# Side-chain swaps in an antibody Fv against ferrous iron transport protein A

A methionine on a helix of ferrous iron transport protein A, from Bacillota, sits ringed by nonpolar light-chain side chains in the starting model of this antibody complex. Around it lie the target's proline-containing N-terminal loop and several basic residues. Every structure and every effect on binding described here is predicted by computation, not measured.

Target sequence: MPLPIAPAGEELTVKKVLLDDKNKRHFENLGITIGSKITVVSQVGGNVILKVREGRLALDRTQAMKILV

Starting Fv: VH: QVQLQQSGPRLVRPSQTLSLTCAISGDSITSSMKLWNWIRQSPSRGLEWLGYTYYRSRWLNDYAVSVKSRITVNPDTSRNQFTLQLNSVTPEDTALYYCARNNEDFVLAYWGQGTLVTVSS VL: QSALTQPASVSGSPGQSITISCTGTSSDVKDMDFASWYQQHPDKAPKVLLYYVDERASGVSSRFSGSKSGNTASLTISGLQAEDQADYHCSSLDTNVRWVFGGGTKLTVL

Structure prediction before any mutation:
């Protein structure tokens, strides 16, 4: 399921990342690849806030749509 | 194999409620990551997404803005089916109605056979 | 009305190639990778041809290919055959995970 409709507060496993090469490398550097464990913390003002390992990051909804869990 | 079998009346009077049923075989309506959709098709508007229901700890819905005030999509877990209710219909609601489900790549891969519903006096 | 714009009709001869365009907003097409294409023969439900812009569904011939440029996604059918005569619908997802469709294109094979 695309990340914006995934349940908040649950640990999710990334199944697919639908990004171009430039954005895909960016997300890999942030720890988002197939098999990564991520948690949706909240959705605020068109952003999806994630916990990835020990850090947090914000994705706009367009980016979040391309992460399938 | 997943199959979607539609049923419901084909003629509805203006101002009444349109009700259609989609029965599911080869899958469970509570399957994770599955959205249970209603879509309609008319010559003037083509395919038009109406809404879906899905299960994620509880039942959730989303609806097209154009019908949001009149539509309800309801699951029935005991019968493994889901329904469309569209209230206060007009002749503009005349269309071929489909139920559909996404696959794991989030494309509408499974469709019912279609039900042509005519709204007229 | 459709969020995605397609030509109403396209025609081609057997063996030729044709392209069907699908134009939308940057959020539905340019910045999104959920462009999909459905084939619909008369009296049949739509069948998935392509998804994620250019990925073919299982069992779909390599004669069908997809691409995207700016706000326009395209379906190309090479080596046209009589059975390709059908309606073709483009689709995408918006940022609320709602399906959007084009108005459809009738392909005639002459």
């Amino acid at each position: 399921m695309p990340l914006p409709i995934a349940p908040a507060g649950e640990e999710l496993t990334v199944k697919k990342v639908l990004l171009d090469d430039k954005n895909k490398r960016h997300f890999e550097n942030l720890g988002i690849t197939i098999g990564s464990k991520i948690t949706v913390v909240s959705q605020v003002g068109g952003n999806v806030i994630l916990k990835v390992r020990e850090g947090r990051l914000a994705l706009d909804r367009t980016q979040a749509m391309k992460i399938l869990v | 194999q997943v199959q979607l079998q539609q049923s419901g009346p084909r003629l509805v009077r203006p101002s009444q409620t349109l009700s259609l049923t989609c029965a599911i075989s080869g899958d469970s309506i509570t399957s994770s990551m599955k959205l249970w959709n209603w879509i309609r098709q008319s010559p003037s508007r083509g395919l038009e997404w109406l809404g879906y229901t899905y299960y994620r700890s509880r039942w959730l819905n989303d609806y097209a803005v154009s019908v949001k005030s009149r539509i309800t999509v309801n699951p029935d877990t005991s019968r493994n089916q889901f329904t469309l209710q569209l209230n206060s219909v007009t002749p503009e609601d005349t269309a071929l109605y489909y139920c559909a489900r996404n696959n794991e790549d989030f494309v509408l891969a499974y469709w019912g056979q279609g039900t042509l519903v005519t709204v007229s006096s | 009305q459709s969020a995605l714009t397609q030509p109403a009709s396209v025609s081609g001869s057997p063996g030729q190639s044709i392209t069907i365009s699908c134009t939308g907003t940057s959020s539905d097409v340019k910045d999104m990778d959920f462009a999909s294409w459905y084939q619909q023969h008369p009296d049949k439900a739509p069948k998935v041809l392509l998804y994620y812009v250019d990925e073919r569904a299982s069992g779909v011939s390599s004669r069908f290919s997809g691409s995207k440029s700016g706000n326009t996604a395209s379906l190309t059918i090479s080596g046209l055959q009589a059975e390709d005569q059908a309606d073709y619908h483009c689709s995408s997802l918006d940022t609320n995970v709602r399906w959007v469709f084009g108005g459809g294109t009738k392909l005639t094979v002459l």

Numbering is sequential along each chain. Binder residues carry the label VH or VL, and unlabelled residues belong to the target. Each design is made from, and compared with, the best so far, called the working design.

## The nonpolar surface around Ile5 and Met65

Design 1 combines VH L35F and VL V97I. VH Leu35 rests against Ile5, while VL Val97, in CDR-L3, touches Pro2, Ile5 and Met65. The pair comes out level in the prediction and is not kept. VH Phe35 still meets Ile5, and VL Ile97 holds Ile5 and Met65 but loses Pro2, so neither larger side chain finds a new partner.

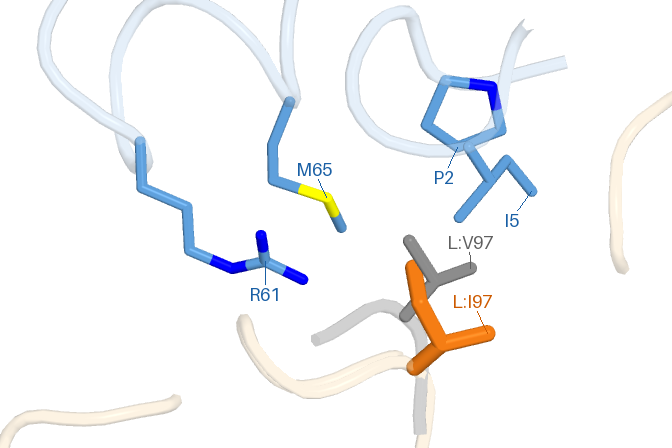
The VL V97I swap near Pro2, Ile5 and Met65, with the old side chain in gray, the new one in orange and target residues in blue. The close-ups each come from a single predicted structure, whose polar contacts are dashed; only those that persist from model to model count as bonds in the text.

Design 2 makes the swap VL F34L in CDR-L1, where the phenylalanine lies against Leu18, Met65 and Leu68. Predicted binding is essentially unchanged, and the starting Fv remains the working design. VL Leu34 only grazes Leu18 and Met65, while VL Asp33 settles against Lys66, which may offset the lost packing.

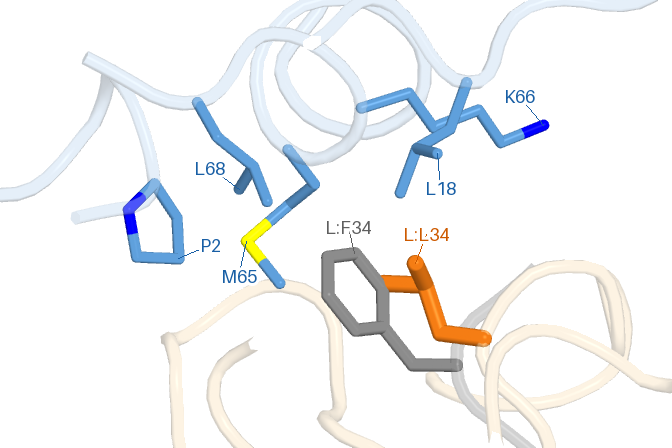
VL F34L with target Leu18, Met65, Lys66 and Leu68.

Design 3 carries VL V97L, replacing the valine that touches Pro2, Ile5 and Met65. The swap is predicted to boost binding and enters the working design. Leucine keeps those partners and also reaches Pro4, although the backbone hydrogen bond from VL Thr95 to Arg61 is lost. Branching farther from the backbone than valine or isoleucine, it plausibly fits the N-terminal loop better in this setting.

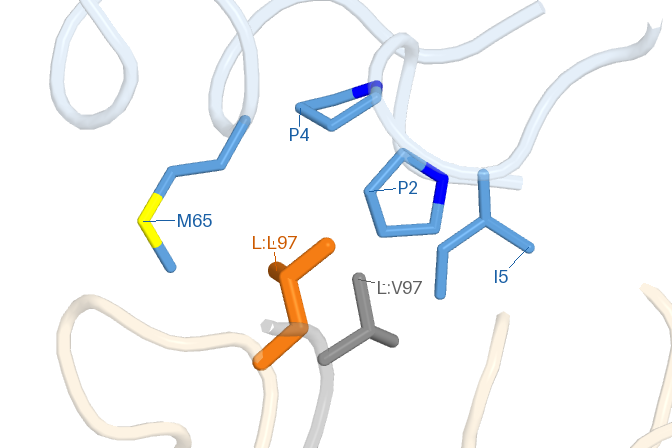
VL V97L among target Pro2, Pro4, Ile5 and Met65.

## The lysines and the N-terminal loop

Design 4 pairs VL D31Q with VL F34L. In the working design, VL Asp31 forms a salt bridge with Lys66, and VL Phe34 contacts Leu18, Met65, Lys66 and Leu68. The result is a poorer predicted binder and is set aside. VL Gln31 scarcely reaches Lys66, and VL Leu34 retains only Leu18. Because VL F34L alone is neutral in design 2, the lost salt bridge is the likelier cause, though the two losses may compound.

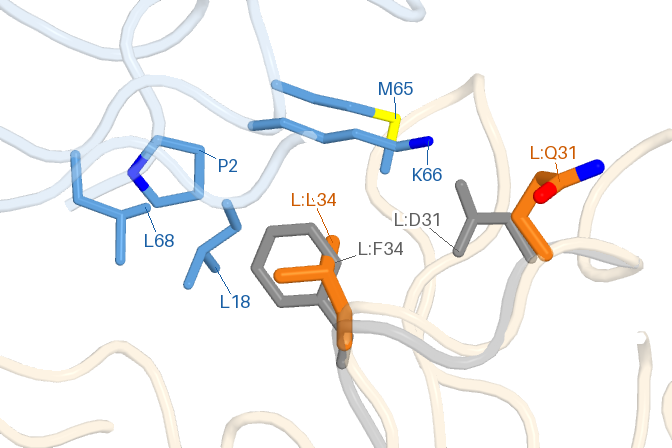
VL F34L and VL D31Q with target Leu18, Met65, Lys66 and Leu68.

Design 5 introduces VH R56E and VL D94S. VH Arg56, in CDR-H2, hydrogen-bonds to the backbone of Pro4, Ile5 and Ala6 and leans on Ile5 and Pro7, whereas VL Asp94 just brushes Met65. This design comes out far behind in the prediction and is dropped. The complex cannot be modelled reliably, so its contacts are unknown. One possible reason is that a glutamate side chain cannot donate hydrogen bonds to backbone carbonyls, but the VL swap may contribute.

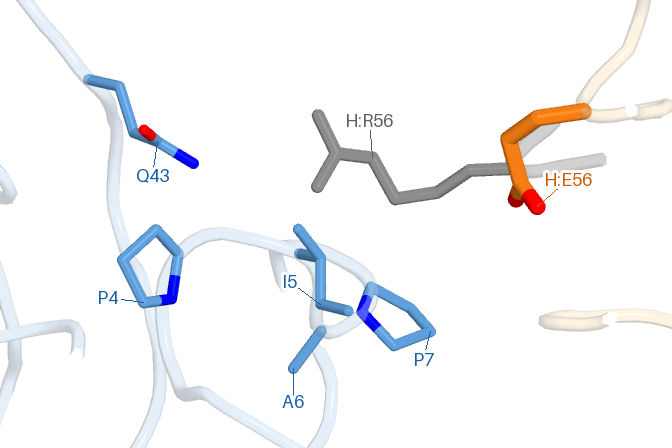
VH R56E beside target Pro4, Ile5, Ala6 and Pro7.

Design 6 applies VH R56T alone to the same backbone-binding arginine. By the score the two designs are comparable, so arginine stays. VH Thr56 keeps only the Pro7 contact, while VH Met33 gains Ala6 and VH Glu104 makes a backbone-to-backbone hydrogen bond with Met1. The arginine's hydrogen bonds thus appear replaceable, and their loss alone is unlikely to explain design 5.

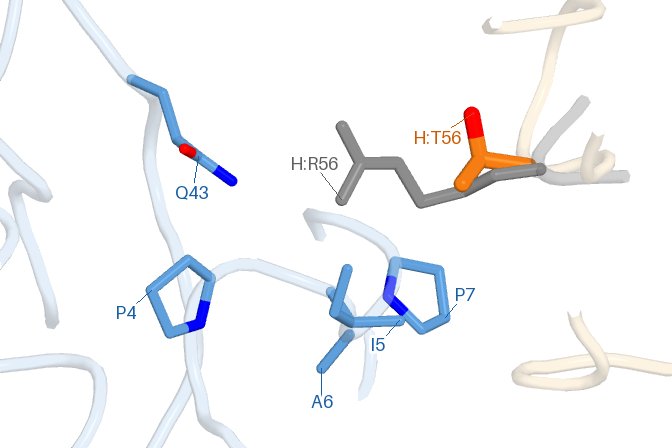
VH R56T beside the target loop from Pro4 to Pro7.

Design 7 joins VL Y52R to VL L97F. VL Tyr52, in CDR-L2, covers Lys16, Leu18 and Leu68, and VL Leu97 touches Pro2, Pro4, Ile5 and Met65. Together the swaps are predicted to diminish binding sharply, and neither is retained. VL Arg52 still meets Leu18 but puts positive charge near Lys16, whose salt bridge shifts from VL Glu55 to VH Asp105. VL Phe97 loses Pro4 and Ile5. Charge repulsion and an ill-fitting ring are both plausible causes.

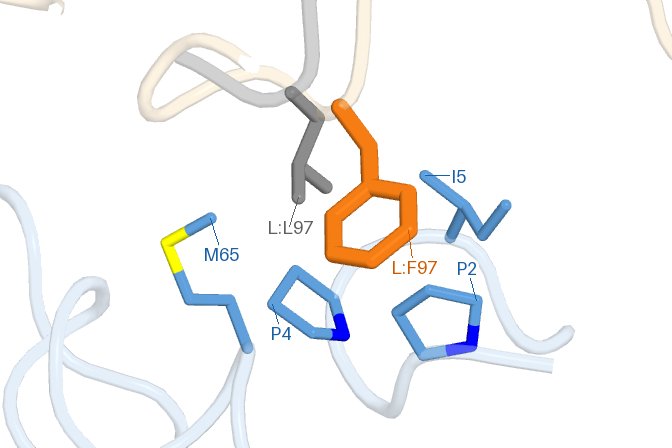
VL L97F with target Pro2, Pro4, Ile5 and Met65.

Design 8 contains VH S32R and VH R56Q. VH Ser32, in CDR-H1, has no stable target contact, while VH Arg56 bonds to the backbone from Pro4 to Ala6. The pair comes out ahead in the prediction and is carried forward. VH Arg32 forms a salt bridge with Glu10, VH Gln56 keeps the Ile5 backbone bond and the Pro7 contact, and VL Thr95 regains its bond to Arg61. The new charge pair may supply the gain, but neither swap is tested alone.

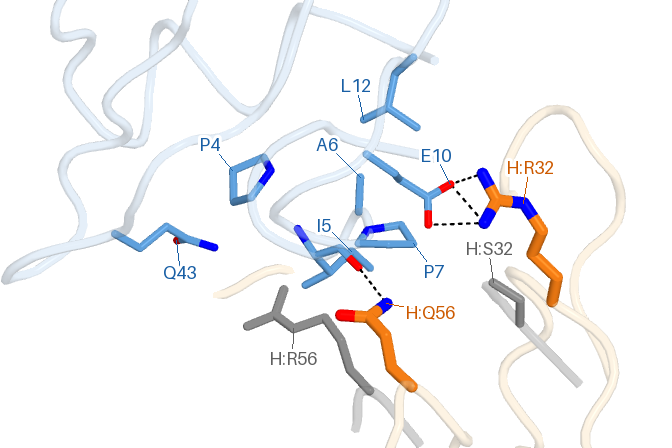
VH R56Q and VH S32R with target Ile5, Ala6, Pro7 and Glu10.

Design 9 makes the swaps VH F106K and VL F34W. VH Phe106, in CDR-H3, lies on Met1, Pro2 and Ile5, and VL Phe34 on Leu18, Met65, Lys66 and Leu68. The design is far inferior by the score and is discarded. VH Lys106 loses Met1, while VL Trp34 adds Pro2. Elsewhere, VL Tyr52 loses Leu18 and VL Leu97 loses Ile5. A charge on nonpolar surface, crowding by tryptophan, or both may outweigh gains such as a salt bridge between VH Glu104 and Lys15.

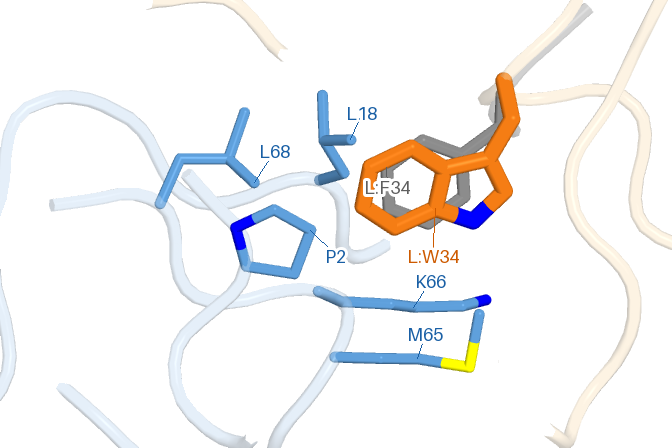
VL F34W with target Pro2, Leu18, Met65, Lys66 and Leu68.

Design 10 uses VL D31E to lengthen the aspartate paired with Lys66. The prediction hardly moves, and the working design stands. VL Glu31 preserves the salt bridge, suggesting that charge matters more than length here.

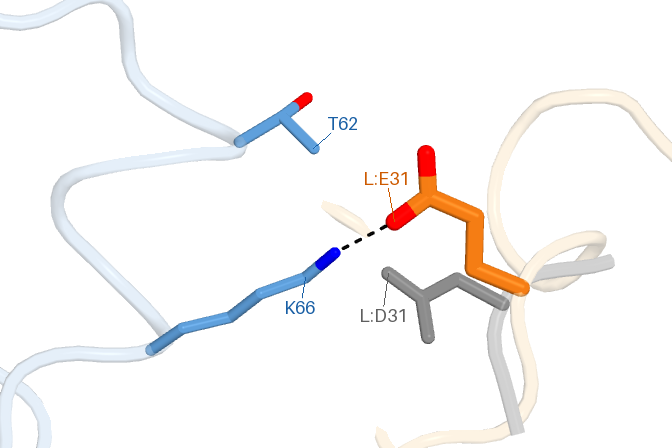
VL D31E near target Thr62 and Lys66.

## CDR-L3 and the surrounding loops

Design 11 carries VL D94A, at a CDR-L3 aspartate that only skims Met65. It is an equivalent predicted binder and is not adopted. Alanine is just as peripheral, while VL Leu93 gains contact with Met65 and VL Thr95 loses its bond to Arg61. The carboxylate seems dispensable, which points toward VH R56E as the main liability in design 5.

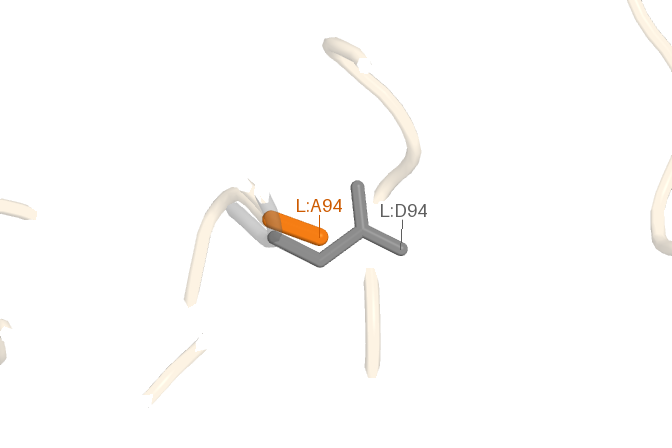
VL D94A, with no target residue near enough to be drawn.

Design 12 combines VH M33F and VL V53A. VH Met33 touches Met1 and Pro7, and VL Val53, in CDR-L2, makes no lasting target contact. This combination is superior by the score and becomes the working design. VH Phe33 has the same partners as the methionine, and VL Ala53 likewise makes no lasting contact. VL Lys30 now rests against Thr62 and VL Asp33 against Lys66. A rigid ring may suit the proline surface, or the smaller alanine may let the VL loops settle; the two effects are not separated.

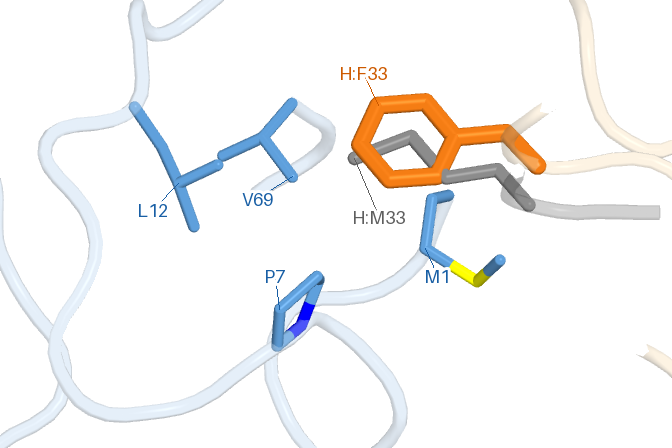
VH M33F with target Met1, Pro7, Leu12 and Val69.

Design 13 brings in VL D94V and VL T95A. VL Asp94 lightly touches Met65, and VL Thr95 hydrogen-bonds through its backbone to Arg61. These swaps are predicted to diminish binding and are left out. Both new residues behave like the old ones, and VH Tyr54 and VL Leu93 even gain contact with Ile5 and Met65, respectively. The contacts do not explain the decline.

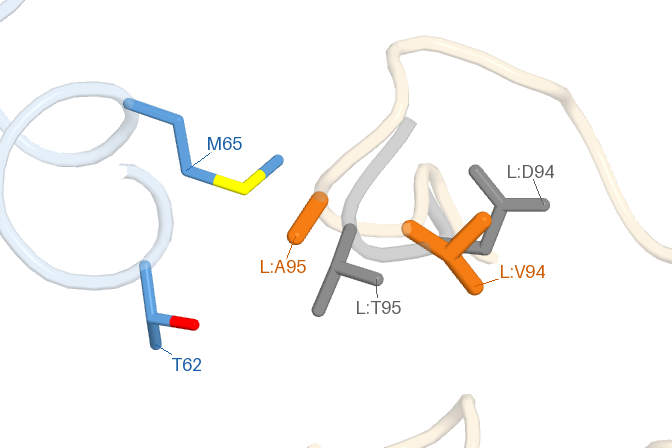
VL T95A and VL D94V near target Thr62 and Met65.

Design 14 pairs VH Y52R with VL L97K. VH Tyr52, in CDR-H2, is at the edge of contact with Ile5, while VL Leu97 sits among Pro2, Pro4, Ile5 and Met65. A much poorer predicted binder results, and the working design is unchanged. VH Arg52 remains marginal, VL Lys97 loses Pro2, and the contacts of VL Lys30 with Thr62 and VL Thr95 with Arg61 disappear. Placing lysine among nonpolar residues is probably costly, though the VH swap may share responsibility.

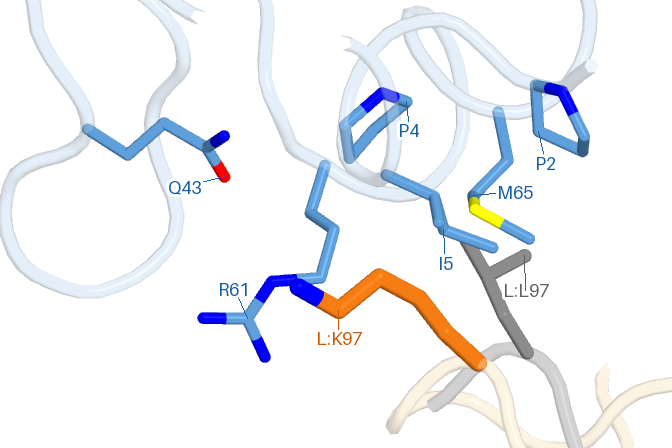
VL L97K with target Pro2, Pro4, Ile5, Arg61 and Met65.

Design 15 makes the swap VL L97V, shortening the leucine that spans Pro2, Pro4, Ile5 and Met65. It comes out about even in the prediction, and leucine is kept. Valine gives up Pro4, but VH Leu35 gains Ile5 and the VH Glu104 backbone bonds to Lys15. These contacts may compensate, so the advantage of leucine in design 3 seems to depend on the surrounding sequence.

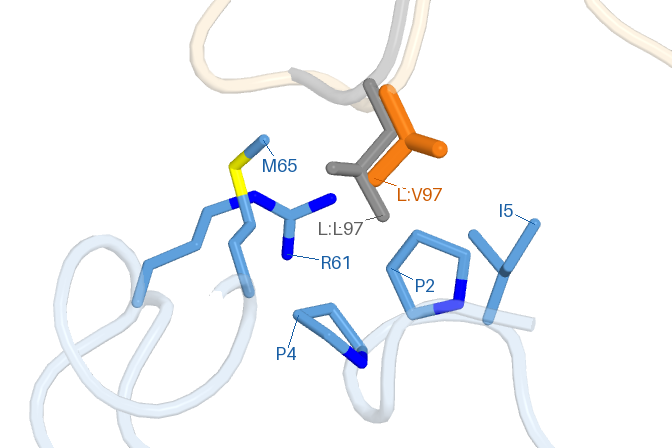
VL L97V among target Pro2, Pro4, Ile5 and Met65.

## The interface as a whole

Design 12 is the best of the series and a far better predicted binder than the starting Fv. It carries VH S32R, VH M33F, VH R56Q, VL V53A and VL V97L.

Final Fv: VH: QVQLQQSGPRLVRPSQTLSLTCAISGDSITSRFKLWNWIRQSPSRGLEWLGYTYYQSRWLNDYAVSVKSRITVNPDTSRNQFTLQLNSVTPEDTALYYCARNNEDFVLAYWGQGTLVTVSS VL: QSALTQPASVSGSPGQSITISCTGTSSDVKDMDFASWYQQHPDKAPKVLLYYADERASGVSSRFSGSKSGNTASLTISGLQAEDQADYHCSSLDTNLRWVFGGGTKLTVL

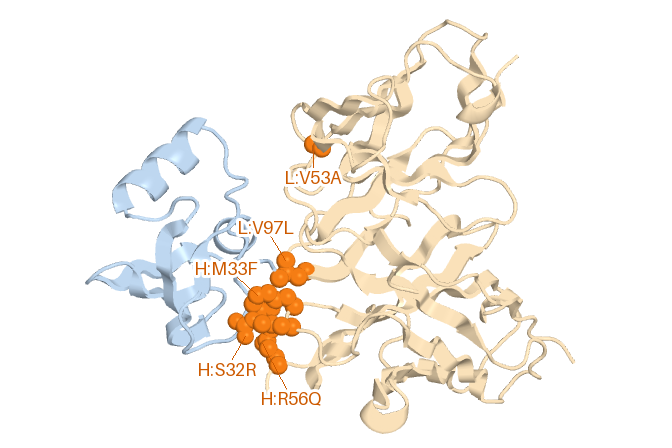
The whole final complex, with the target in pale blue, the binder in pale orange and side chains that differ from the start as orange spheres.

The predictions favor a nonpolar center. VL position 97 suits an aliphatic side chain between the N-terminal loop and Met65, with leucine matching or exceeding valine. Aromatic residues surround it: VH Phe106 on Pro2 and Ile5, VH Phe33 on Met1 and Pro7, and VL Phe34 and VL Tyr52 over Leu18 and Leu68. Leucine is tolerated at VL position 34 as a single swap.

At the rim, the predictions favor complementary charge: aspartate or glutamate at VL position 31 and VL Asp33 for Lys66, VL Glu55 for Lys16, and VH Arg32 for Glu10. VH position 56 accepts glutamine, arginine or threonine beside the target's N-terminal loop.

The features to avoid are inferred from paired swaps. They are lysine at VL position 97 or VH position 106, larger rings at VL positions 34 and 97, positive charge beside Lys16, an acid at VH position 56, loss of the acid at VL position 31, and the combination of VL D94V with VL T95A.